Engineer: The target is a HypC/HybG/HupF family hydrogenase formation chaperone: MCLAVPSKIVEIDGYMATVDVMGLRKQVSLMLLPEEPKIGEYVLVHAGFAINKMEPAEAEEALKIFEKIFREMEEQEKNWQTEA

The starting nanobody, numbered sequentially along its chain, is: QVQLVESGGGSAQPGGSLRLSCAVSGSLDGIAVVGWFRQAPGKQRELVARIIKSNGDTNYADSVKGRFTISRDNGWNTVYLQSNSLKPEDSAVYYCNVNKEDPERDSFYNYWGQGTQVTVSS

A model of the two together, with the target as the first chain:
Amino acid sequence: MCLAVPSKIVEIDGYMATVDVMGLRKQVSLMLLPEEPKIGEYVLVHAGFAINKMEPAEAEEALKIFEKIFREMEEQEKNWQTEA
Amino acid sequence: QVQLVESGGGSAQPGGSLRLSCAVSGSLDGIAVVGWFRQAPGKQRELVARIIKSNGDTNYADSVKGRFTISRDNGWNTVYLQSNSLKPEDSAVYYCNVNKEDPERDSFYNYWGQGTQVTVSS
Repeated sequence: MCLAVPSKIVEIDGYMATVDVMGLRKQVSLMLLPEEPKIGEYVLVHAGFAINKMEPAEAEEALKIFEKIFREMEEQEKNWQTEA
Repeated sequence: QVQLVESGGGSAQPGGSLRLSCAVSGSLDGIAVVGWFRQAPGKQRELVARIIKSNGDTNYADSVKGRFTISRDNGWNTVYLQSNSLKPEDSAVYYCNVNKEDPERDSFYNYWGQGTQVTVSS
């Protein structure tokens, strides 16, 4: 299973885009994609490049998995802090 | 670092041809894609053609499909744009562009050449 987090396109400026990755914004290059994506679509990002477009259902499912993992890690951190 | 130098621009008659060259020097490691852009006075810079280094795939702006061809030598030291059936609308400064991976920052470097003028008489 790939651990890459789906990234939602929120702004396009020429051949660069701003993506939202679980609340964080960053810029990526669109130069490797075969077709220009649209705002609201999800892409996989590698090394600053959008490399594939993801289907919405696939992206949403992957995000649920990552959100669960992140939540579990955050709860473990809190437990360690309170037990000290 | 990558350095890009364009050449081959000049004047042409409608229906004529020009072959643009982009000399690519410096470290070629991590280059992901090479593109040709153009910018006419008062207009935004637009992508004309691009070629992906890993697989050689090409893509073209609709305005140049069937007329322009992007290519490269075997070593990626020179990337070409063969521009056929030129129109006055093709008049612009043409720029070579390289996107190079920056895995340390999960980002990319964006390199530009100085540009070469193409003028097609009206």

Analyst: All structures and outcomes here are inferred from computed predictions of the complex, not measured.

Engineer: What does p.Phe108Leu in the binder's CDR3 do?

Analyst: The modelled interaction gets weaker. Phe108 lies against the target's Met16, Val28, Ser29, Gly48 and Phe49, and with leucine the binder has no reliable placement. In this sequence, the smaller side chain probably covers that largely nonpolar patch less well.

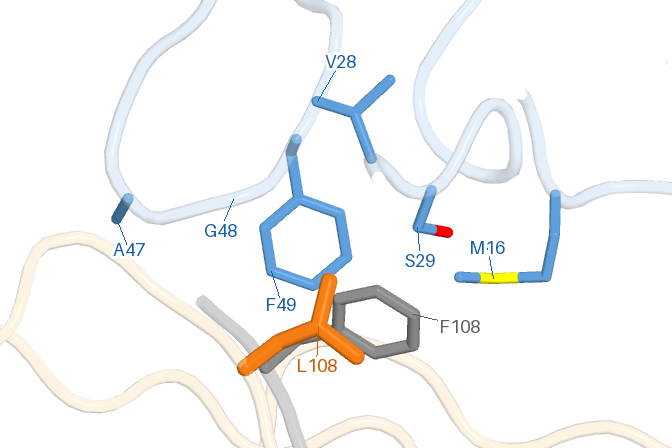
The swap p.Phe108Leu, old side chain gray and new orange, with target Met16, Val28, Ser29, Gly48 and Phe49 in blue. These views use one predicted model apiece and draw its polar contacts as dashes; the text follows the consensus of the predictions, so the two can differ.

Engineer: And p.Asn99Gln, also in CDR3?

Analyst: It strengthens the modelled interaction, and this mutant becomes the parent sequence. Both amides hydrogen-bond to target Ser29 and touch Met31 and Phe49, so the contacts alone don't explain the gain. Glutamine's extra methylene may allow a more comfortable bonding geometry.

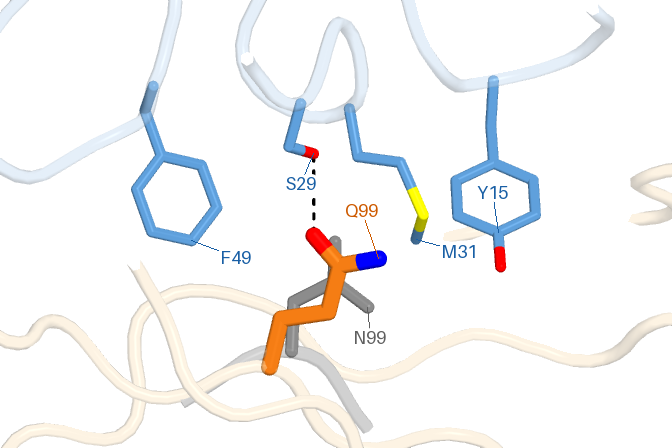
The swap p.Asn99Gln beside target Tyr15, Ser29, Met31 and Phe49.

Engineer: What about p.Glu101Leu + p.Asp106Trp + p.Ser107Met + p.Phe108Gln along that loop?

Analyst: The modelled interaction becomes much weaker, with no dependable pose. In the parent sequence, Glu101 rests on target Ala47 and Phe49, while Asp106 forms a salt bridge with Lys26 and hydrogen-bonds to the Ala47 and Gly48 backbone. Binder Ser107 is peripheral. Losing the charge at 106 and making 108 polar could both hurt.

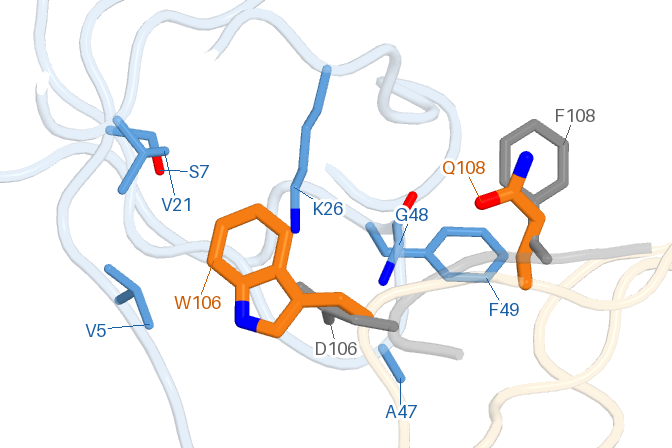
The swaps p.Phe108Gln + p.Asp106Trp near target Lys26, Ala47, Gly48 and Phe49.

Engineer: How does p.Arg50Lys + p.Gln99Phe + p.Lys100Met + p.Asp106Glu fare?

Analyst: It greatly weakens the modelled interaction and leaves the placement uncertain. Arg50, in CDR2, hydrogen-bonds to the backbone of target Met31 and Leu33, which lysine may not manage despite its matching charge. In the binder's CDR3, Phe99 lacks the amide that bonds to target Ser29, Glu106 lengthens a bonding side chain, and Met100 replaces a marginal contact. No single swap can be blamed.

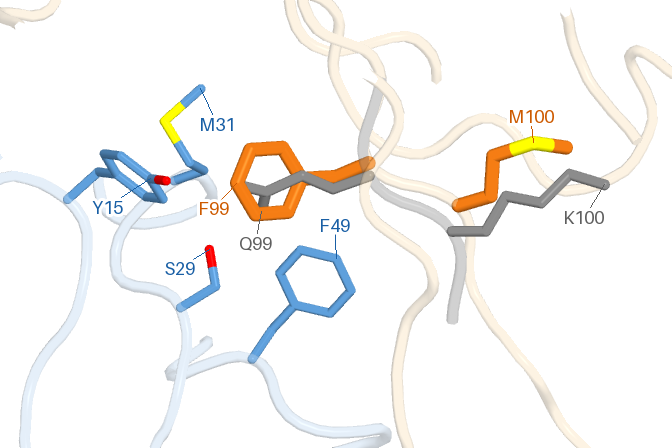
The swaps p.Gln99Phe + p.Lys100Met with target Tyr15, Ser29, Met31 and Phe49.

Engineer: And p.Gly35Tyr + p.Asn59Arg + p.Glu101Gln + p.Phe108Lys?

Analyst: The modelled interaction is far weaker, and no trustworthy pose emerges. Gly35 in CDR1 only brushes target Met31, and Asn59 in CDR2 hydrogen-bonds to the target's Pro34 backbone. Larger residues might crowd those sites, while lysine at 108 would bring a charge onto a largely nonpolar patch.

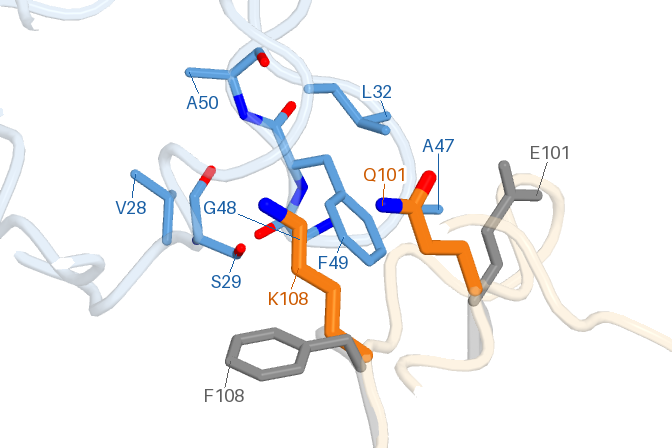
The swaps p.Phe108Lys + p.Glu101Gln, laid onto the parent sequence's pose, near target Val28, Ser29, Ala47 and Phe49.

Engineer: What happens with p.Asn97Leu + p.Ser107Asp + p.Phe108Leu in CDR3?

Analyst: The modelled interaction gets stronger, and all three swaps enter the parent sequence. Asn97 hardly reached target Met31, whereas Leu97 settles against target Tyr15. Asp107 stays peripheral, and Leu108 keeps target Ser29, Gly48 and Phe49 but gives up Met16 and Val28. Binder Val33 gains target Phe49, while Gln99 loses target Met31. Since Leu108 alone was unfavorable, its new surroundings, perhaps Leu97 or the earlier Gln99, seem to compensate.

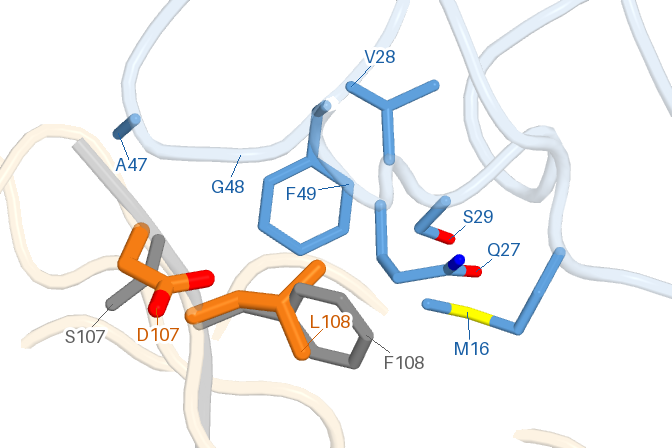
The swaps p.Phe108Leu + p.Ser107Asp among target Met16, Gln27, Ser29, Gly48 and Phe49.

Engineer: What about p.Ile52Thr + p.Asp102Tyr + p.Asp106Gln?

Analyst: That makes the modelled interaction much weaker. In CDR2, Ile52 sat against target Leu32, which the smaller, polar threonine only grazes. Tyr102 loses a faint contact with target Ala47. Neutral Gln106 retains a backbone hydrogen bond with target Lys26 but loses the salt bridge and the bond to Ala47. Binder Val33 and Asn59 also let go of target Leu32 and Pro34, respectively.

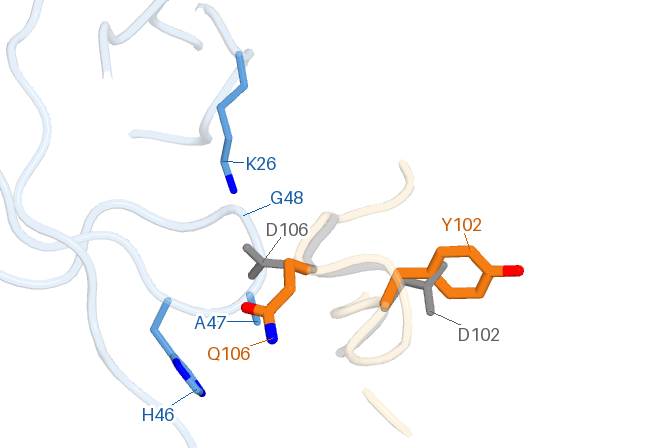
The swaps p.Asp106Gln + p.Asp102Tyr near target Lys26, His46, Ala47 and Gly48.

Engineer: And p.Lys53Arg + p.Gly56Asp + p.Pro103Leu + p.Tyr109Asp, across CDR2 and CDR3?

Analyst: A stronger modelled interaction makes this the parent sequence. Binder positions 53, 56 and 109 have no consistent target contact before or after. Pro103 rested on target Ala47, while Leu103 merely skims His46 and Ala47. However, binder Leu108 gains a backbone-to-backbone hydrogen bond with Ala47. Removing proline may let the loop adjust, though that swap isn't isolated.

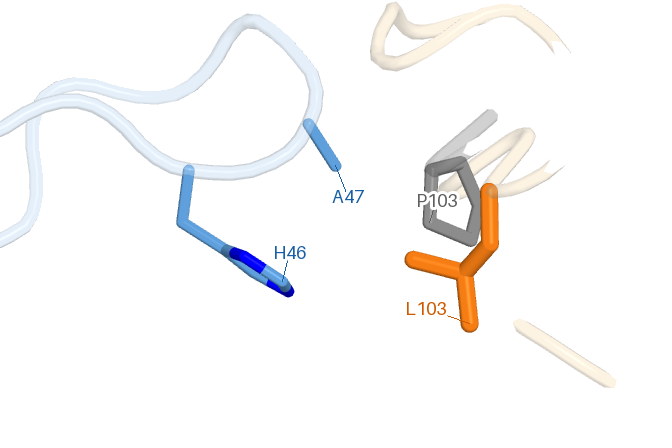
The swap p.Pro103Leu beside target His46 and Ala47.

Engineer: What does p.Gly30Asn in CDR1 do?

Analyst: The modelled interaction is essentially unchanged, so the parent sequence keeps glycine. Neither residue steadily touches the target, which probably explains the indifference.

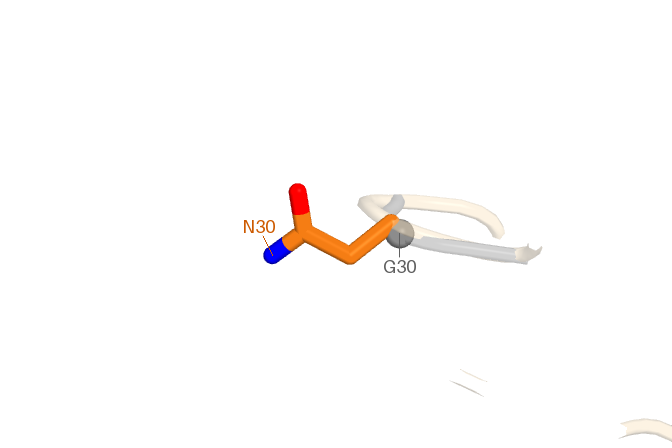
The swap p.Gly30Asn, with no target residue close enough to draw.

Engineer: How about p.Asp106Gly + p.Asp107Ser + p.Leu108Phe?

Analyst: The modelled interaction weakens. Phe108 regains target Met16 and Val28 but lacks Leu108's backbone bond to Ala47. Asp106's bond to target Ala47 also goes, with Gly106 bonding backbone to backbone with target Gly48 instead. Binder position 107 remains marginal. The broader packing apparently fails to make up for the changed hydrogen bonds.

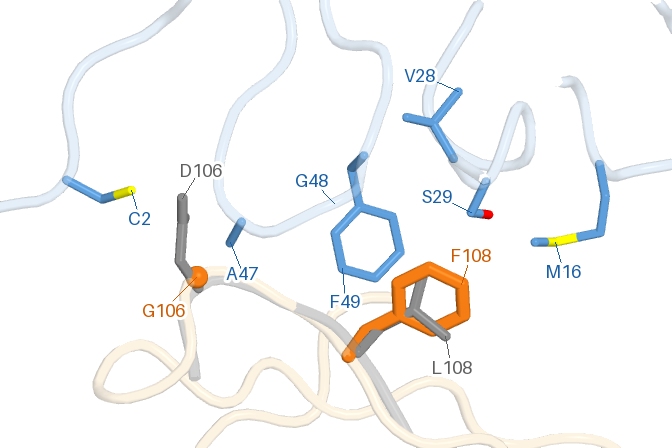
The swaps p.Leu108Phe + p.Asp106Gly with target Met16, Val28, Ala47, Gly48 and Phe49.

Engineer: And p.Arg50Tyr?

Analyst: This gives a weaker modelled interaction. Tyrosine still lies against target Met31, but arginine's hydrogen bonds to the Met31 and Leu33 backbone disappear. The binder's framework residues Phe37 and Leu47 lose Met31 too, and Asn59 loses its bond to target Pro34. Arginine's branched set of hydrogen-bond donors may hold this whole side in position.

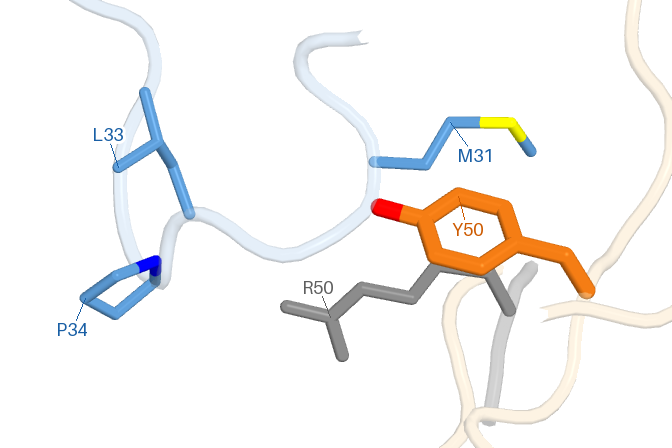
The swap p.Arg50Tyr beside target Met31, Leu33 and Pro34.

Engineer: What comes of p.Val33Glu + p.Asn59His + p.Leu97Ile + p.Leu103Phe?

Analyst: The modelled interaction weakens sharply, and the new contacts can't be assigned. Val33 in CDR1 nestles against target Met31 and Leu32, where a carboxylate would probably be costly to bury. The swaps at 59 and 97 could also disturb contacts with target Pro34 and Tyr15, while Leu103 had little contact to lose.

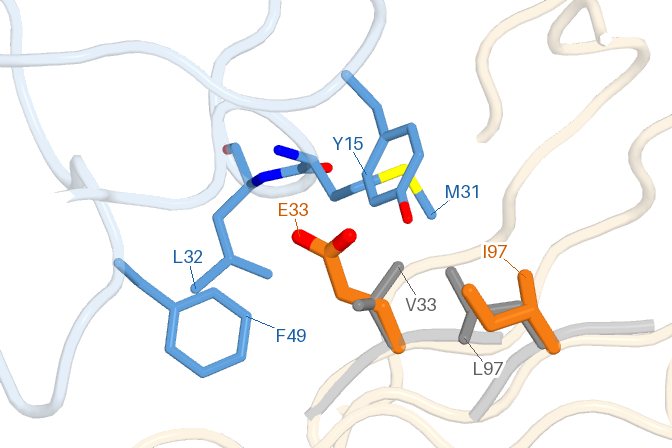
The swaps p.Val33Glu + p.Leu97Ile, laid onto the parent sequence's pose, with target Tyr15, Met31, Leu32 and Phe49.

Engineer: And p.Arg50Ser + p.Asn59Thr + p.Leu103Met?

Analyst: The result is a far weaker modelled interaction with no settled pose. Serine and threonine may be too short to reach the target backbone at Met31, Leu33 and Pro34 as Arg50 and Asn59 did. Binder position 103, at the interface's edge, seems a less likely cause.

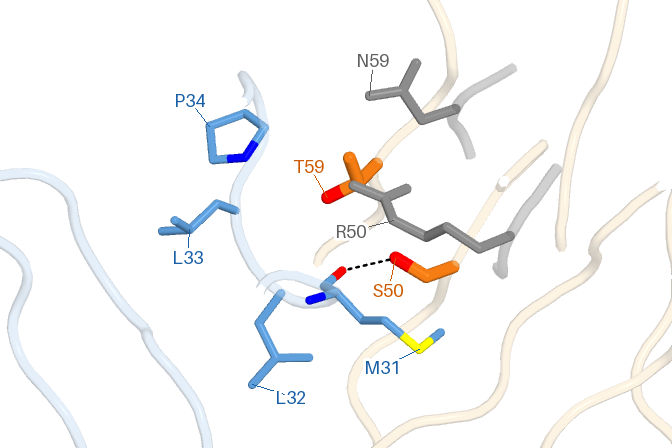
The swaps p.Arg50Ser + p.Asn59Thr along target Met31, Leu32, Leu33 and Pro34.

Engineer: What about p.Ala32Leu + p.Ile52Phe + p.Glu101Asp + p.Asp106Leu?

Analyst: The modelled interaction gets much weaker, and the binder can't be placed reliably. Ala32 in CDR1 touched target Phe49, Ile52 met target Leu32, and Glu101 lay on target Ala47 and Phe49. All change size, and leucine cannot reproduce Asp106's side-chain bond to target Ala47, so several causes are plausible.

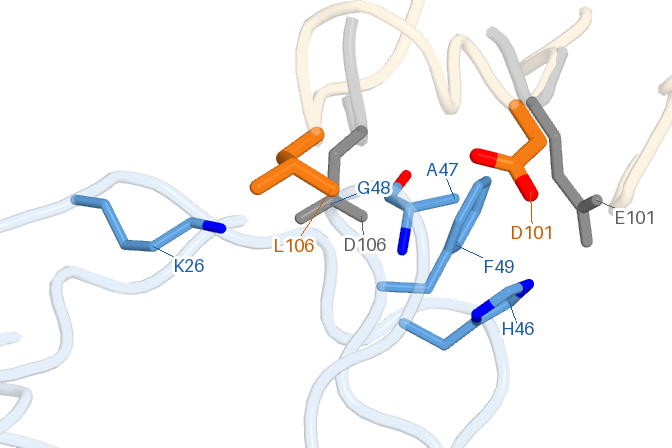
The swaps p.Asp106Leu + p.Glu101Asp, laid onto the parent sequence's pose, near target Lys26, His46, Ala47 and Phe49.

Engineer: And p.Ala32Leu by itself?

Analyst: The modelled interaction stays about the same, and the swap isn't kept. The leucine retains target Phe49 and also reaches the target's own Leu32, while binder Glu101 trades its packing against target Ala47 and Phe49 for a hydrogen bond to His46. These changes may cancel, and this swap alone doesn't explain the previous mutant's decline.

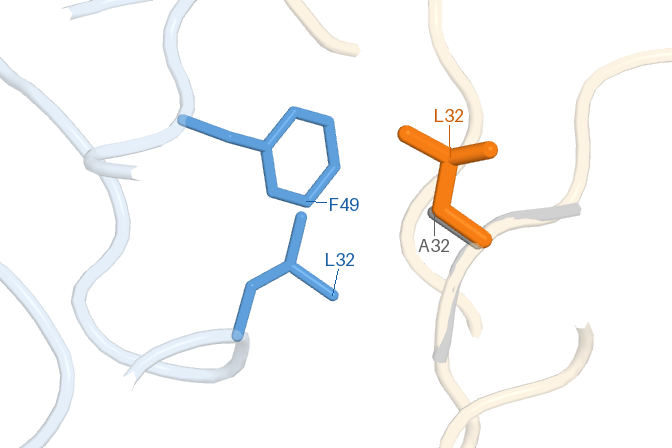
The binder swap p.Ala32Leu beside target Leu32 and Phe49.

Engineer: How does p.Arg50Val + p.Leu97Ile + p.Gln99Trp do?

Analyst: It leaves the modelled interaction far weaker, without a credible pose. Valine cannot supply Arg50's hydrogen bonds to the target backbone. Isoleucine may fit target Tyr15 differently, and tryptophan may be too bulky where Gln99 meets target Ser29 and Phe49.

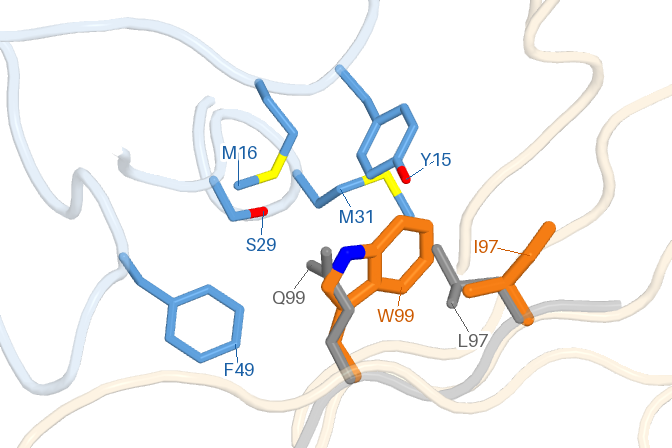
The swaps p.Gln99Trp + p.Leu97Ile, laid onto the parent sequence's pose, with target Tyr15, Ser29, Met31 and Phe49.

Engineer: Which design comes out best overall?

Analyst: The one carrying p.Lys53Arg + p.Gly56Asp + p.Asn97Leu + p.Asn99Gln + p.Pro103Leu + p.Ser107Asp + p.Phe108Leu + p.Tyr109Asp. Its modelled interaction is far stronger than the starting nanobody's, and its interface is confidently predicted. Its sequence is: QVQLVESGGGSAQPGGSLRLSCAVSGSLDGIAVVGWFRQAPGKQRELVARIIRSNDDTNYADSVKGRFTISRDNGWNTVYLQSNSLKPEDSAVYYCLVQKEDLERDDLDNYWGQGTQVTVSS

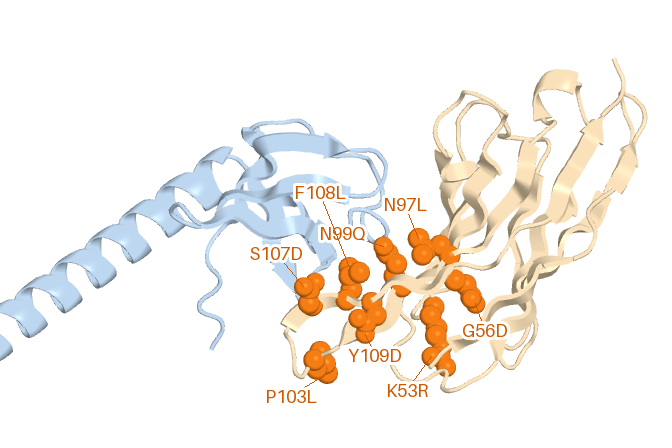
The whole final complex, target pale blue and binder pale orange, with side chains that differ from the start as orange spheres.

Engineer: What does this target want from a binder?

Analyst: The predictions favor nonpolar packing combined with hydrogen bonds to the target's loop backbones. Binder Val33, Phe37, Leu47, Ile52 and Leu97 cover the target's Tyr15, Met31 and Leu32, while binder Ala32, Gln99, Glu101 and Leu108 gather around its Phe49.

For hydrogen bonds, single swaps support arginine at 50, facing the target's Met31 and Leu33 backbone, and glutamine at 99, facing its Ser29. Binder Asn59 and Asp106 also look worth keeping, although they change only alongside other residues. Position 108 appears to need a hydrophobic side chain, with the choice of leucine or phenylalanine depending on the surrounding loop.

The predictions disfavor replacing Arg50. Less certainly, because the evidence comes from combined swaps, they also disfavor large aromatics at 99, polar or charged residues at 33 and 108, and giving up the aspartate at 106.